Mutating a minibinder against a DUF1203 domain-containing protein

The target is a DUF1203 domain-containing protein from Gammaproteobacteria, possibly just one domain of it.

Target sequence: MNTDFIIKALDLELFIPLMSLDDRALAAAGAKWVCVDSKPGFPCRVSLVEAQVGERVMLVNFVHLDTSSPYRSSGPIFVREQATTINLSVNEIPEVLHSRLLSLRGYSSSHDMIEAVTAQGGQLKLAMHNMFANPDVGYVQIHNANPGCFSCAAYRA

Starting binder sequence: MYEEVRRRFEELRARGLSPEEIAEALLARFGVDNASPEEIVERARQISRAVIVLVLVEGFGAEGLQAYQRVIRARRRR

This is the structural model for those sequences.
Amino acid sequence: MNTDFIIKALDLELFIPLMSLDDRALAAAGAKWVCVDSKPGFPCRVSLVEAQVGERVMLVNFVHLDTSSPYRSSGPIFVREQATTINLSVNEIPEVLHSRLLSLRGYSSSHDMIEAVTAQGGQLKLAMHNMFANPDVGYVQIHNANPGCFSCAAYRA
Amino acid sequence: MYEEVRRRFEELRARGLSPEEIAEALLARFGVDNASPEEIVERARQISRAVIVLVLVEGFGAEGLQAYQRVIRARRRR
């Protein structure tokens, strides 16, 4: 039974064209710049790190589960202006998740949610192995439990 | 793209740099005179995608951005 997983951040390629748009075009795209006024609170979904106070981040509506199933879903995410896509190793948990309460949503290959649990970030590695112990779970989407925002996805390694 | 250069220009002008200092900084940041071939190709790719996304957003709004993202995601799956 192999429960190895890899967490993937969102690719910078999805967002980099927005960085050069003016505010009118950004608004038309469903996006805007926001000034970071606290830490934590502005986690980047490309680099999977918290933005620094004083910088600006892109707030954009993103379809994180873009399928034909009824579970198709979108929501607001942050992307740092100067982000580099993080590459994580097998079973690696990004530090930004460690202190958070997380909602883990397990989806089948047909994109139906078949399992959902909450986990503290410090317990995330164990919780992920437990999720993938169910052979019907094809991938997991990780959300922040309290605000509900999408964070990142995990796939079988 | 014009907006990225404009934002940097305003930052530098707010700091009190001279026109010559601003020109030097902008050429260093956005110019390609000392860029490797790989950097030039990447810059060209990013510029073309910015123009494409702008046109898509002008035509379809948020759905234009979503369409771009859907195509990019599909291409990475091969």

Nothing here is measured in the laboratory: the structures and all effects on binding are computed predictions.

Problem: In the starting binder, our first baseline, Glu4 rests against target Ser20, Arg70 forms a salt bridge with target Asp66, and Arg76 pairs with target Asp11 and Glu13. Would Glu4Lys + Arg70His + Arg76Lys be predicted to bind better or worse?

Solution: Better, and this mutant becomes the baseline. Lys4 touches target Met19, His70 hydrogen-bonds to target Asp66, and Lys76 keeps both salt bridges. Removing Arg70 may relieve repulsion from nearby target Arg72, although no single mutation can be credited.

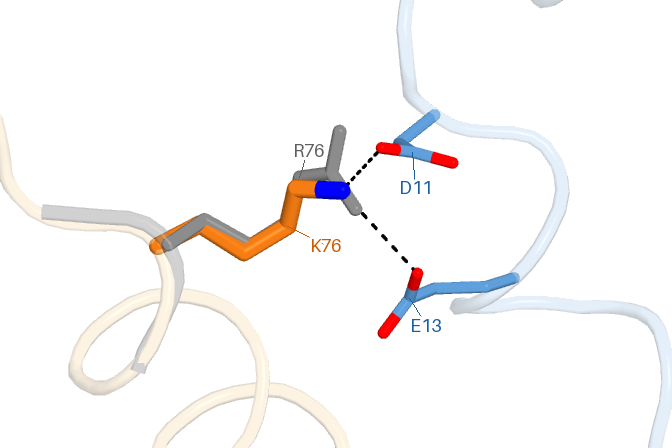
Arg76Lys beside target Asp11 and Glu13, with the old side chain gray, the new one orange and target residues blue. Here and below, any dashes link polar atoms that lie close in one sampled model; the description keeps to bonds found in a majority of the models.

Problem: Binder Ala62 makes a backbone-to-backbone hydrogen bond with target Ala28. Following Ala62Val, how does predicted binding compare with the baseline?

Solution: It is worse, so alanine stays. Valine keeps the hydrogen bond and adds contact with target Ala29. Its branched side chain may fit poorly where the backbones meet, or suit the helix less well than alanine.

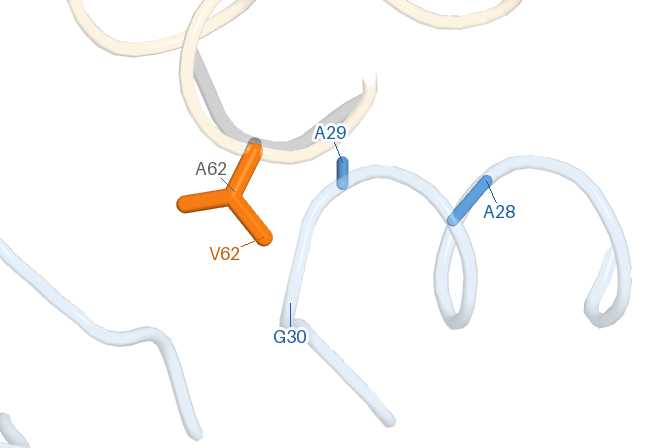
Ala62Val beside target Ala28, Ala29 and Gly30.

Problem: Binder Val53 touches target Pro17, Leu65 lies against target Leu18 and Ala29, and Ile72 meets target Glu13 and Leu14. What is Val53Ala + Leu65Glu + Ile72Thr likely to do to binding?

Solution: It is predicted to diminish it greatly, and the baseline stands. The mutant cannot be placed reliably on the target. Shrinking two nonpolar side chains and giving a third a charge probably undermines the hydrophobic center of the interface.

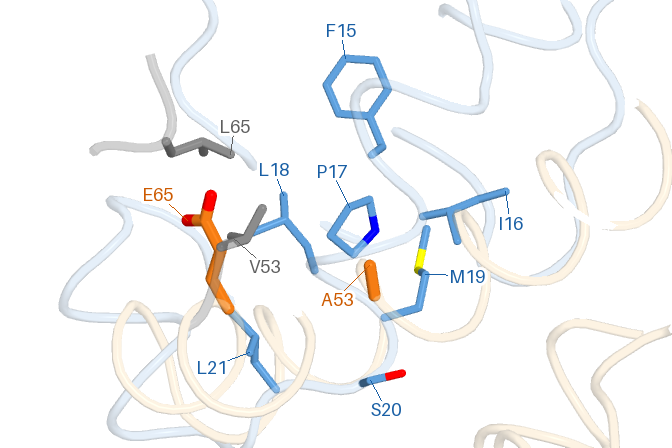
Leu65Glu and Val53Ala overlaid on the baseline pose, along target Phe15 through Leu21.

Problem: The backbone of binder Met1 hydrogen-bonds to target Ser20, Glu3 touches target Ser20 and Asp22, and Lys4 touches target Met19. Suppose Met1Ala + Glu3Leu + Lys4Leu were present. Would we expect a poorer binder?

Solution: Yes, a poorer one, and it is set aside. Ala1 and Leu3 make no lasting contact, Leu4 only grazes target Ser20, and binder Arg7 loses its salt bridge to target Glu81. Leucines may be ill suited to this largely polar edge.

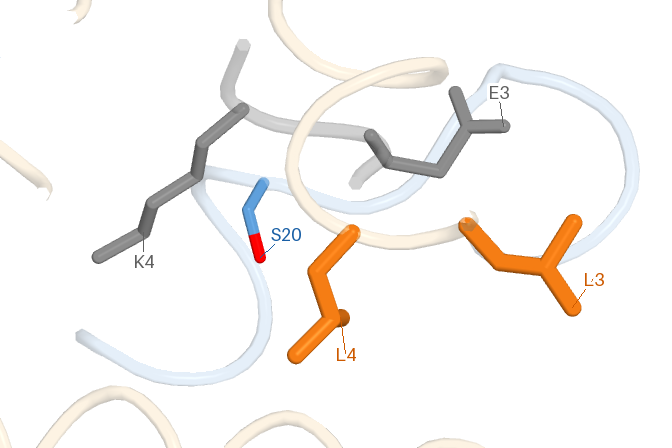
Glu3Leu and Lys4Leu near target Ser20, with the old binder overlaid on the new pose.

Problem: Arg29, in the binder's second helix, just brushes target Gln82. Up, down or flat: where does Arg29Tyr send predicted binding?

Solution: Down, so arginine stays. Tyr29 has no steady partner on the target, and binder Glu3 loses contact with target Asp22. These small changes do not explain the decline.

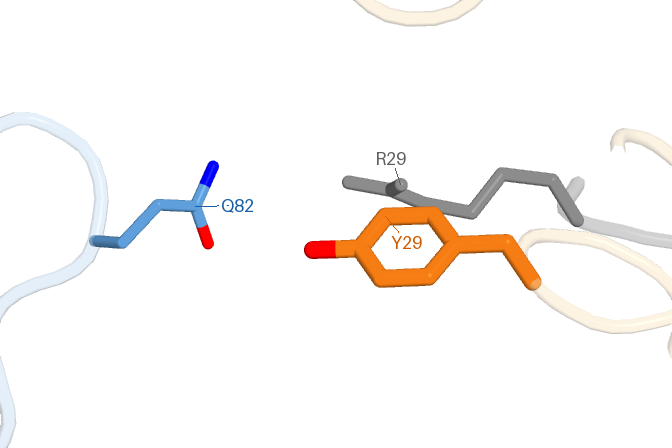
Arg29Tyr near target Gln82.

Problem: Binder Leu65 contacts target Leu18 and Ala29, while Tyr68 covers target Leu14 and Pro17 and hydrogen-bonds to the backbone of target Glu13. If the binder carried Leu65Phe + Tyr68Gly, would its modelled binding get stronger?

Solution: No, it is predicted to weaken sharply, and neither mutation is kept. No dependable bound arrangement emerges. Glycine removes both ring and hydroxyl and may loosen the fourth helix, while phenylalanine may crowd the leucine's site.

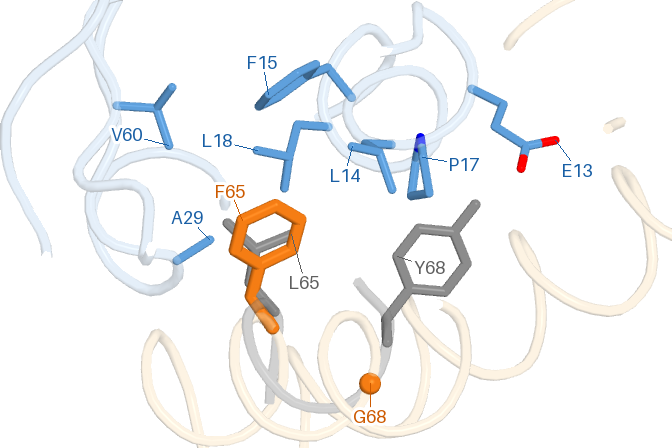
Leu65Phe and Tyr68Gly with target Glu13, Leu14, Pro17, Leu18 and Ala29.

Problem: Ile72, in the binder's fourth helix, leans on target Glu13 and Leu14. Would the Ile72Leu mutant be expected to bind better or worse than the baseline?

Solution: Neither; it comes out about the same, and isoleucine stays. Leucine reaches the same two residues, which suggests that a nonpolar side chain of this size serves with either branching pattern.

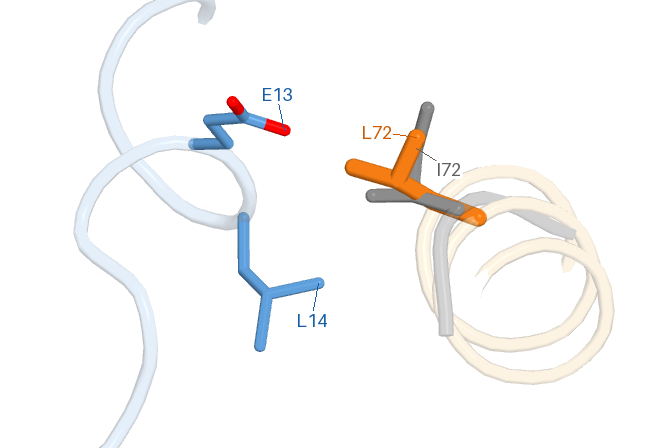
Ile72Leu beside target Glu13 and Leu14.

Problem: Binder Gln69 touches target Leu14 and Phe62 and hydrogen-bonds to that leucine's backbone. Binder Ile72 meets target Glu13 and Leu14, and the terminal Arg78 has no regular partner. Following Gln69Leu + Ile72Phe + Arg78Phe, how does computed binding compare?

Solution: It is worse, and the baseline holds. Leu69 touches only target Leu14, Phe72 keeps the isoleucine's neighbors, and Phe78 stays unengaged. A leucine side chain cannot replace the glutamine's hydrogen bond, a plausible cost, though the phenylalanines may contribute.

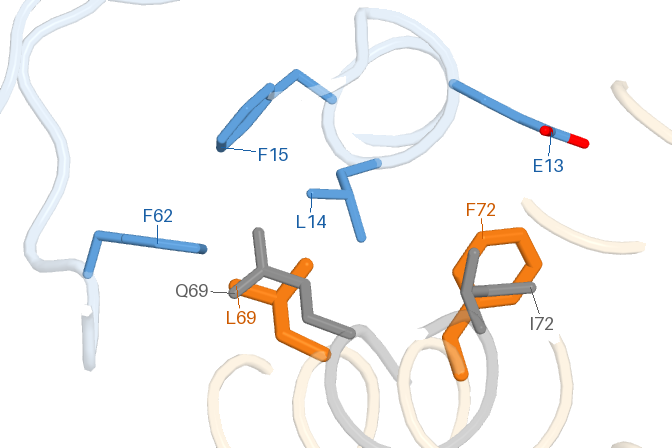
Gln69Leu and Ile72Phe with target Glu13, Leu14, Phe15 and Phe62.

Problem: Leu65 sits in the binder's fourth helix, facing target Leu18 and Ala29. What is Leu65Pro alone likely to do to binding?

Solution: It is expected to diminish it, so leucine stays. Proline still touches both residues, but some contacts from the binder's first helix disappear. Lacking a backbone amide hydrogen, proline may distort its own helix and shift how the binder sits.

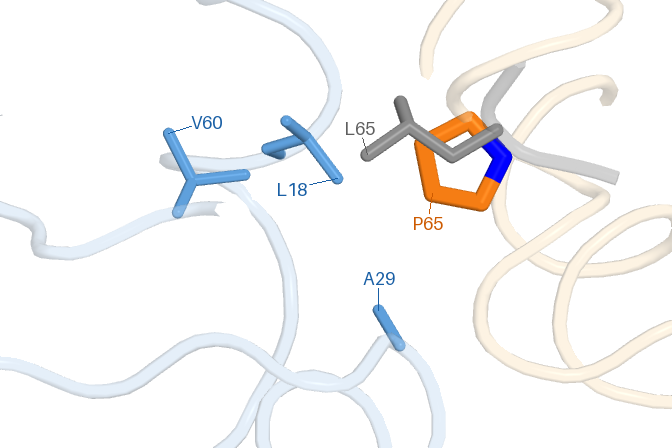
Leu65Pro with target Leu18, Ala29 and Val60.

Problem: Binder Arg29 has only a glancing contact with target Gln82. Suppose Arg29His were present. Would predicted binding be poorer?

Solution: No, about as good as before, and the baseline is unchanged. Histidine, like tyrosine, makes no lasting target contact. Losing the touch on Gln82 is therefore unlikely to be why tyrosine fares worse.

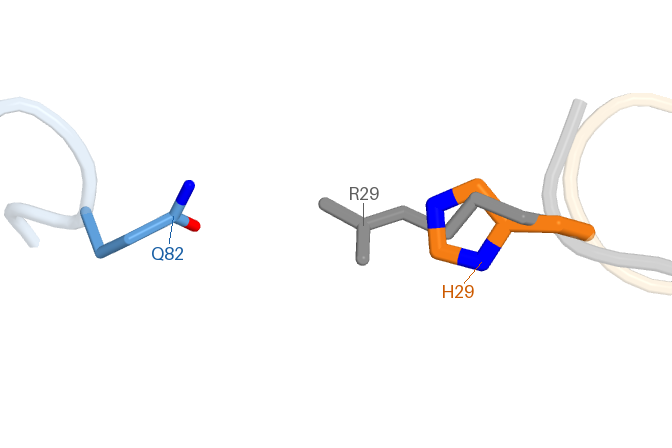
Arg29His near target Gln82.

Problem: Binder Leu65 nestles against target Leu18 and Ala29, and its neighbor Gln66 against target Val63. Up, down or flat: how does Leu65Asp + Gln66Met affect computed binding?

Solution: Far down, and the pair is dropped. The mutant finds no convincing position on the target. As in the mutant containing Leu65Glu, a carboxylate facing nonpolar residues is the likely problem, although neither acidic mutation is tested alone.

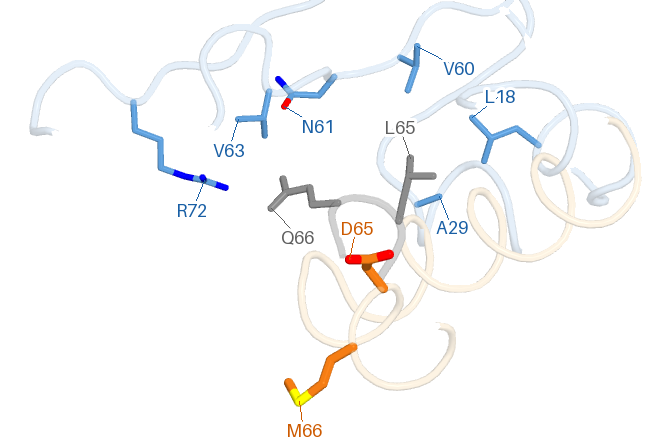
Leu65Asp and Gln66Met overlaid on the baseline pose, with target Leu18, Ala29, Val60 and Val63.

Problem: Val41 lies in a binder loop and makes no consistent contact with the target. If the binder carried Val41Ser, would its predicted binding get stronger?

Solution: Yes, the prediction is much stronger, and this mutant becomes the baseline. Ser41 does not engage the target either, while binder Glu3 and Lys4 lose their respective contacts with target Asp22 and Met19. The contacts do not explain so large a gain. Serine may favor a loop shape that positions the helices better.

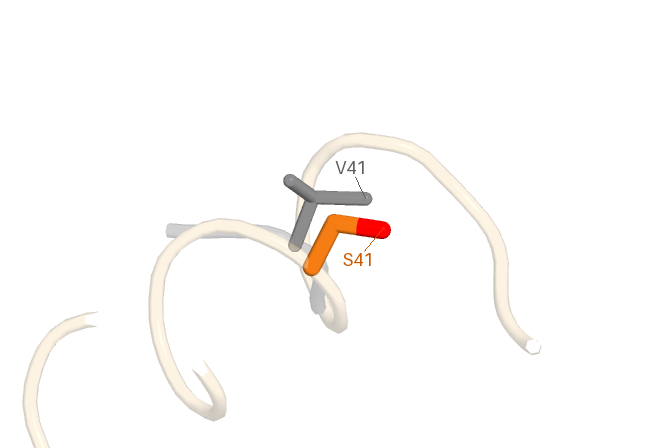
Val41Ser, with no target residue close enough to draw.

Problem: Binder Leu65 touches target Leu18 and Ala29, Tyr68 engages target Glu13, Leu14 and Pro17, and Ile72 meets target Glu13 and Leu14. Would Leu65Ile + Tyr68Val + Ile72Met be predicted to bind better or worse than the new baseline?

Solution: Worse, so none is kept. Ile65 reaches only target Leu18, Val68 loses the tyrosine's contacts, and Met72 retains both neighbors. The salt bridge to target Glu13 from binder Lys76 gives way to one from binder Arg45. The missing ring and its hydrogen bond may account for much of the loss.

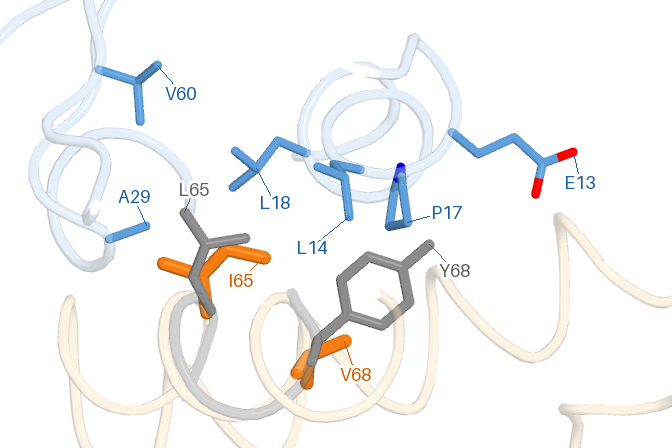
Leu65Ile and Tyr68Val with target Glu13, Leu14, Pro17, Leu18 and Ala29.

Problem: Binder Leu54 touches target Leu21, and Ile72 touches target Glu13 and Leu14. Binder Arg73 lies along target Leu14 and Phe62, hydrogen-bonding to the target backbone at Val63 and His64. Following Leu54Val + Ile72Asn + Arg73Asp, how does modelled binding compare?

Solution: It is far worse, and the baseline stays. The complex is too uncertain for contacts to be read. Aspartate lacks arginine's reach and hydrogen-bond donors, and the other two mutations probably thin the nonpolar cover over the target's leucines.

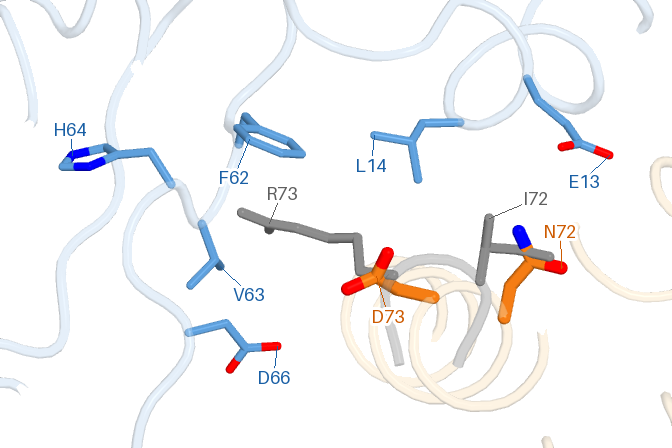
Arg73Asp and Ile72Asn with target Glu13, Leu14, Phe62, Val63, His64 and Asp66.

Problem: Leu17 and Ser36 occupy binder loops, neither in sustained contact with the target. What is Leu17Ala + Ser36Pro likely to do to binding?

Solution: It is predicted to enhance it, and both mutations join the baseline. Neither new residue engages the target, so contacts offer no explanation. Proline may stiffen its loop, but its effect cannot be separated from the alanine's.

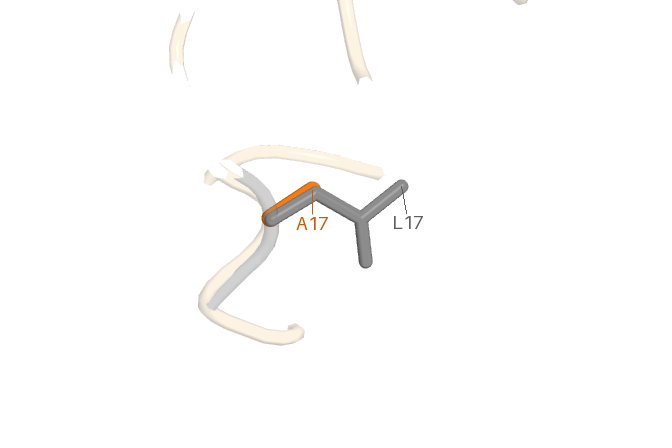
Leu17Ala, with no target residue near enough to show.

Problem: Binder Gln46 touches target Ile16, Leu54 touches target Leu21, and Arg73 engages target Leu14, Phe62, Val63 and His64. Suppose Gln46Leu + Leu54Phe + Arg73Lys were present. Would we expect a poorer binder?

Solution: No, one about as good, and the baseline is retained. Leu46 keeps its partner, and Phe54 extends to target Ala25 as well as Leu21. Lys73 gives up target Leu14 and His64 but keeps Phe62 and Val63 and gains a salt bridge with target Asp66. Gains and losses may cancel.

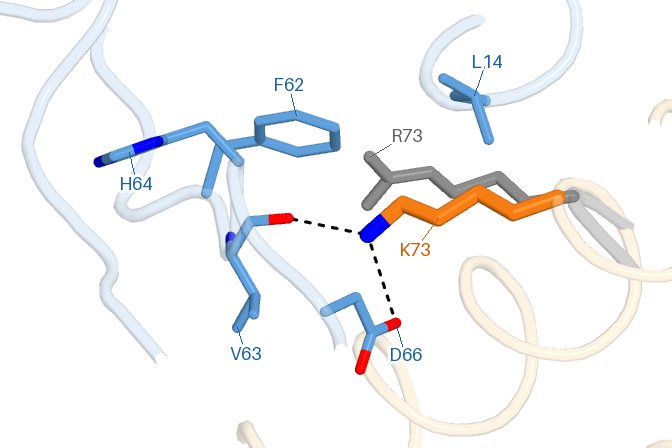
Arg73Lys with target Leu14, Phe62, Val63, His64 and Asp66.

Problem: Binder Ala50 skims target Pro17, Ser20 and Leu21, Val53 rests on target Pro17, and Ala62 shares a backbone hydrogen bond with target Ala28. Up, down or flat: how does Ala50Val + Val53Ile + Ala62Asn affect predicted binding?

Solution: Down, so the baseline remains. Val50 presses on target Pro17 and Ser20, Ile53 adds target Leu18, and Asn62 adds a hydrogen bond to the backbone of target Ala29. However, binder Tyr68 loses its hydrogen bond to target Glu13 and its contact with target Leu14. The larger side chains may wedge the tyrosine out of place.

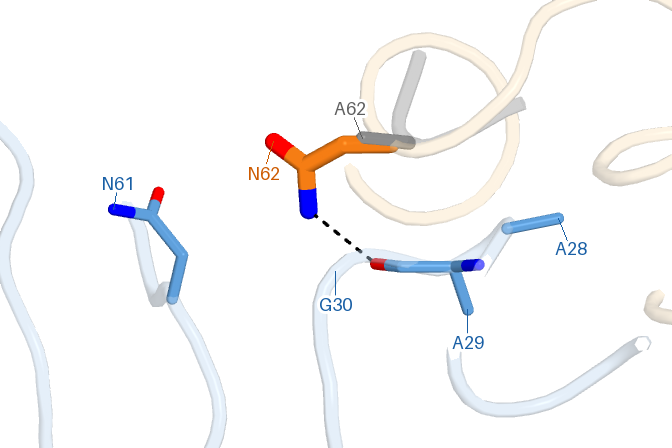
Ala62Asn with target Ala28, Ala29, Gly30 and Asn61.

The best design overall carries Glu4Lys + Leu17Ala + Ser36Pro + Val41Ser + Arg70His + Arg76Lys and is predicted to bind far better than the starting binder, with a confidently modelled interface.

Final binder sequence: MYEKVRRRFEELRARGASPEEIAEALLARFGVDNAPPEEISERARQISRAVIVLVLVEGFGAEGLQAYQHVIRARKRR

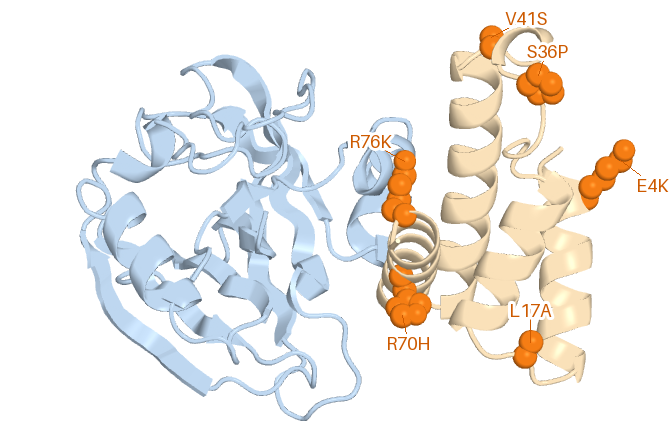
The whole final complex, with the target pale blue, the binder pale orange and side chains that differ from the start as orange spheres.

The predictions favor a binder whose third and fourth helices lay nonpolar side chains over target Leu14, Pro17, Leu18, Leu21, Ala28 and Ala29. Binder Val53, Leu54, Val57, Leu65, Tyr68 and Ile72 supply that surface. Leucine is the favored choice at binder position 65, tyrosine at 68 and the small alanine at 62, while 72 accepts isoleucine or leucine.

Around this center, the favored designs hydrogen-bond to the target backbone through binder Ala62, Tyr68, Gln69 and Arg73, with lysine tolerated at 73 in one combination. Binder Arg49 and Lys76 bring positive charge to the target's Asp11 and Glu13 patch, and binder His70 hydrogen-bonds to target Asp66. Binder loops outside the interface matter too: the predictions strongly favor Ser41, and also Ala17 together with Pro36.

They disfavor proline at binder position 65, valine at 62 and tyrosine at 29. On the weaker evidence of combined mutations, they also disfavor acidic residues at 65 or 73, small polar residues at 72, removal of Tyr68 or Gln69, leucines at 3 and 4, and added bulk across 50, 53 and 62, even when that bulk makes new contacts.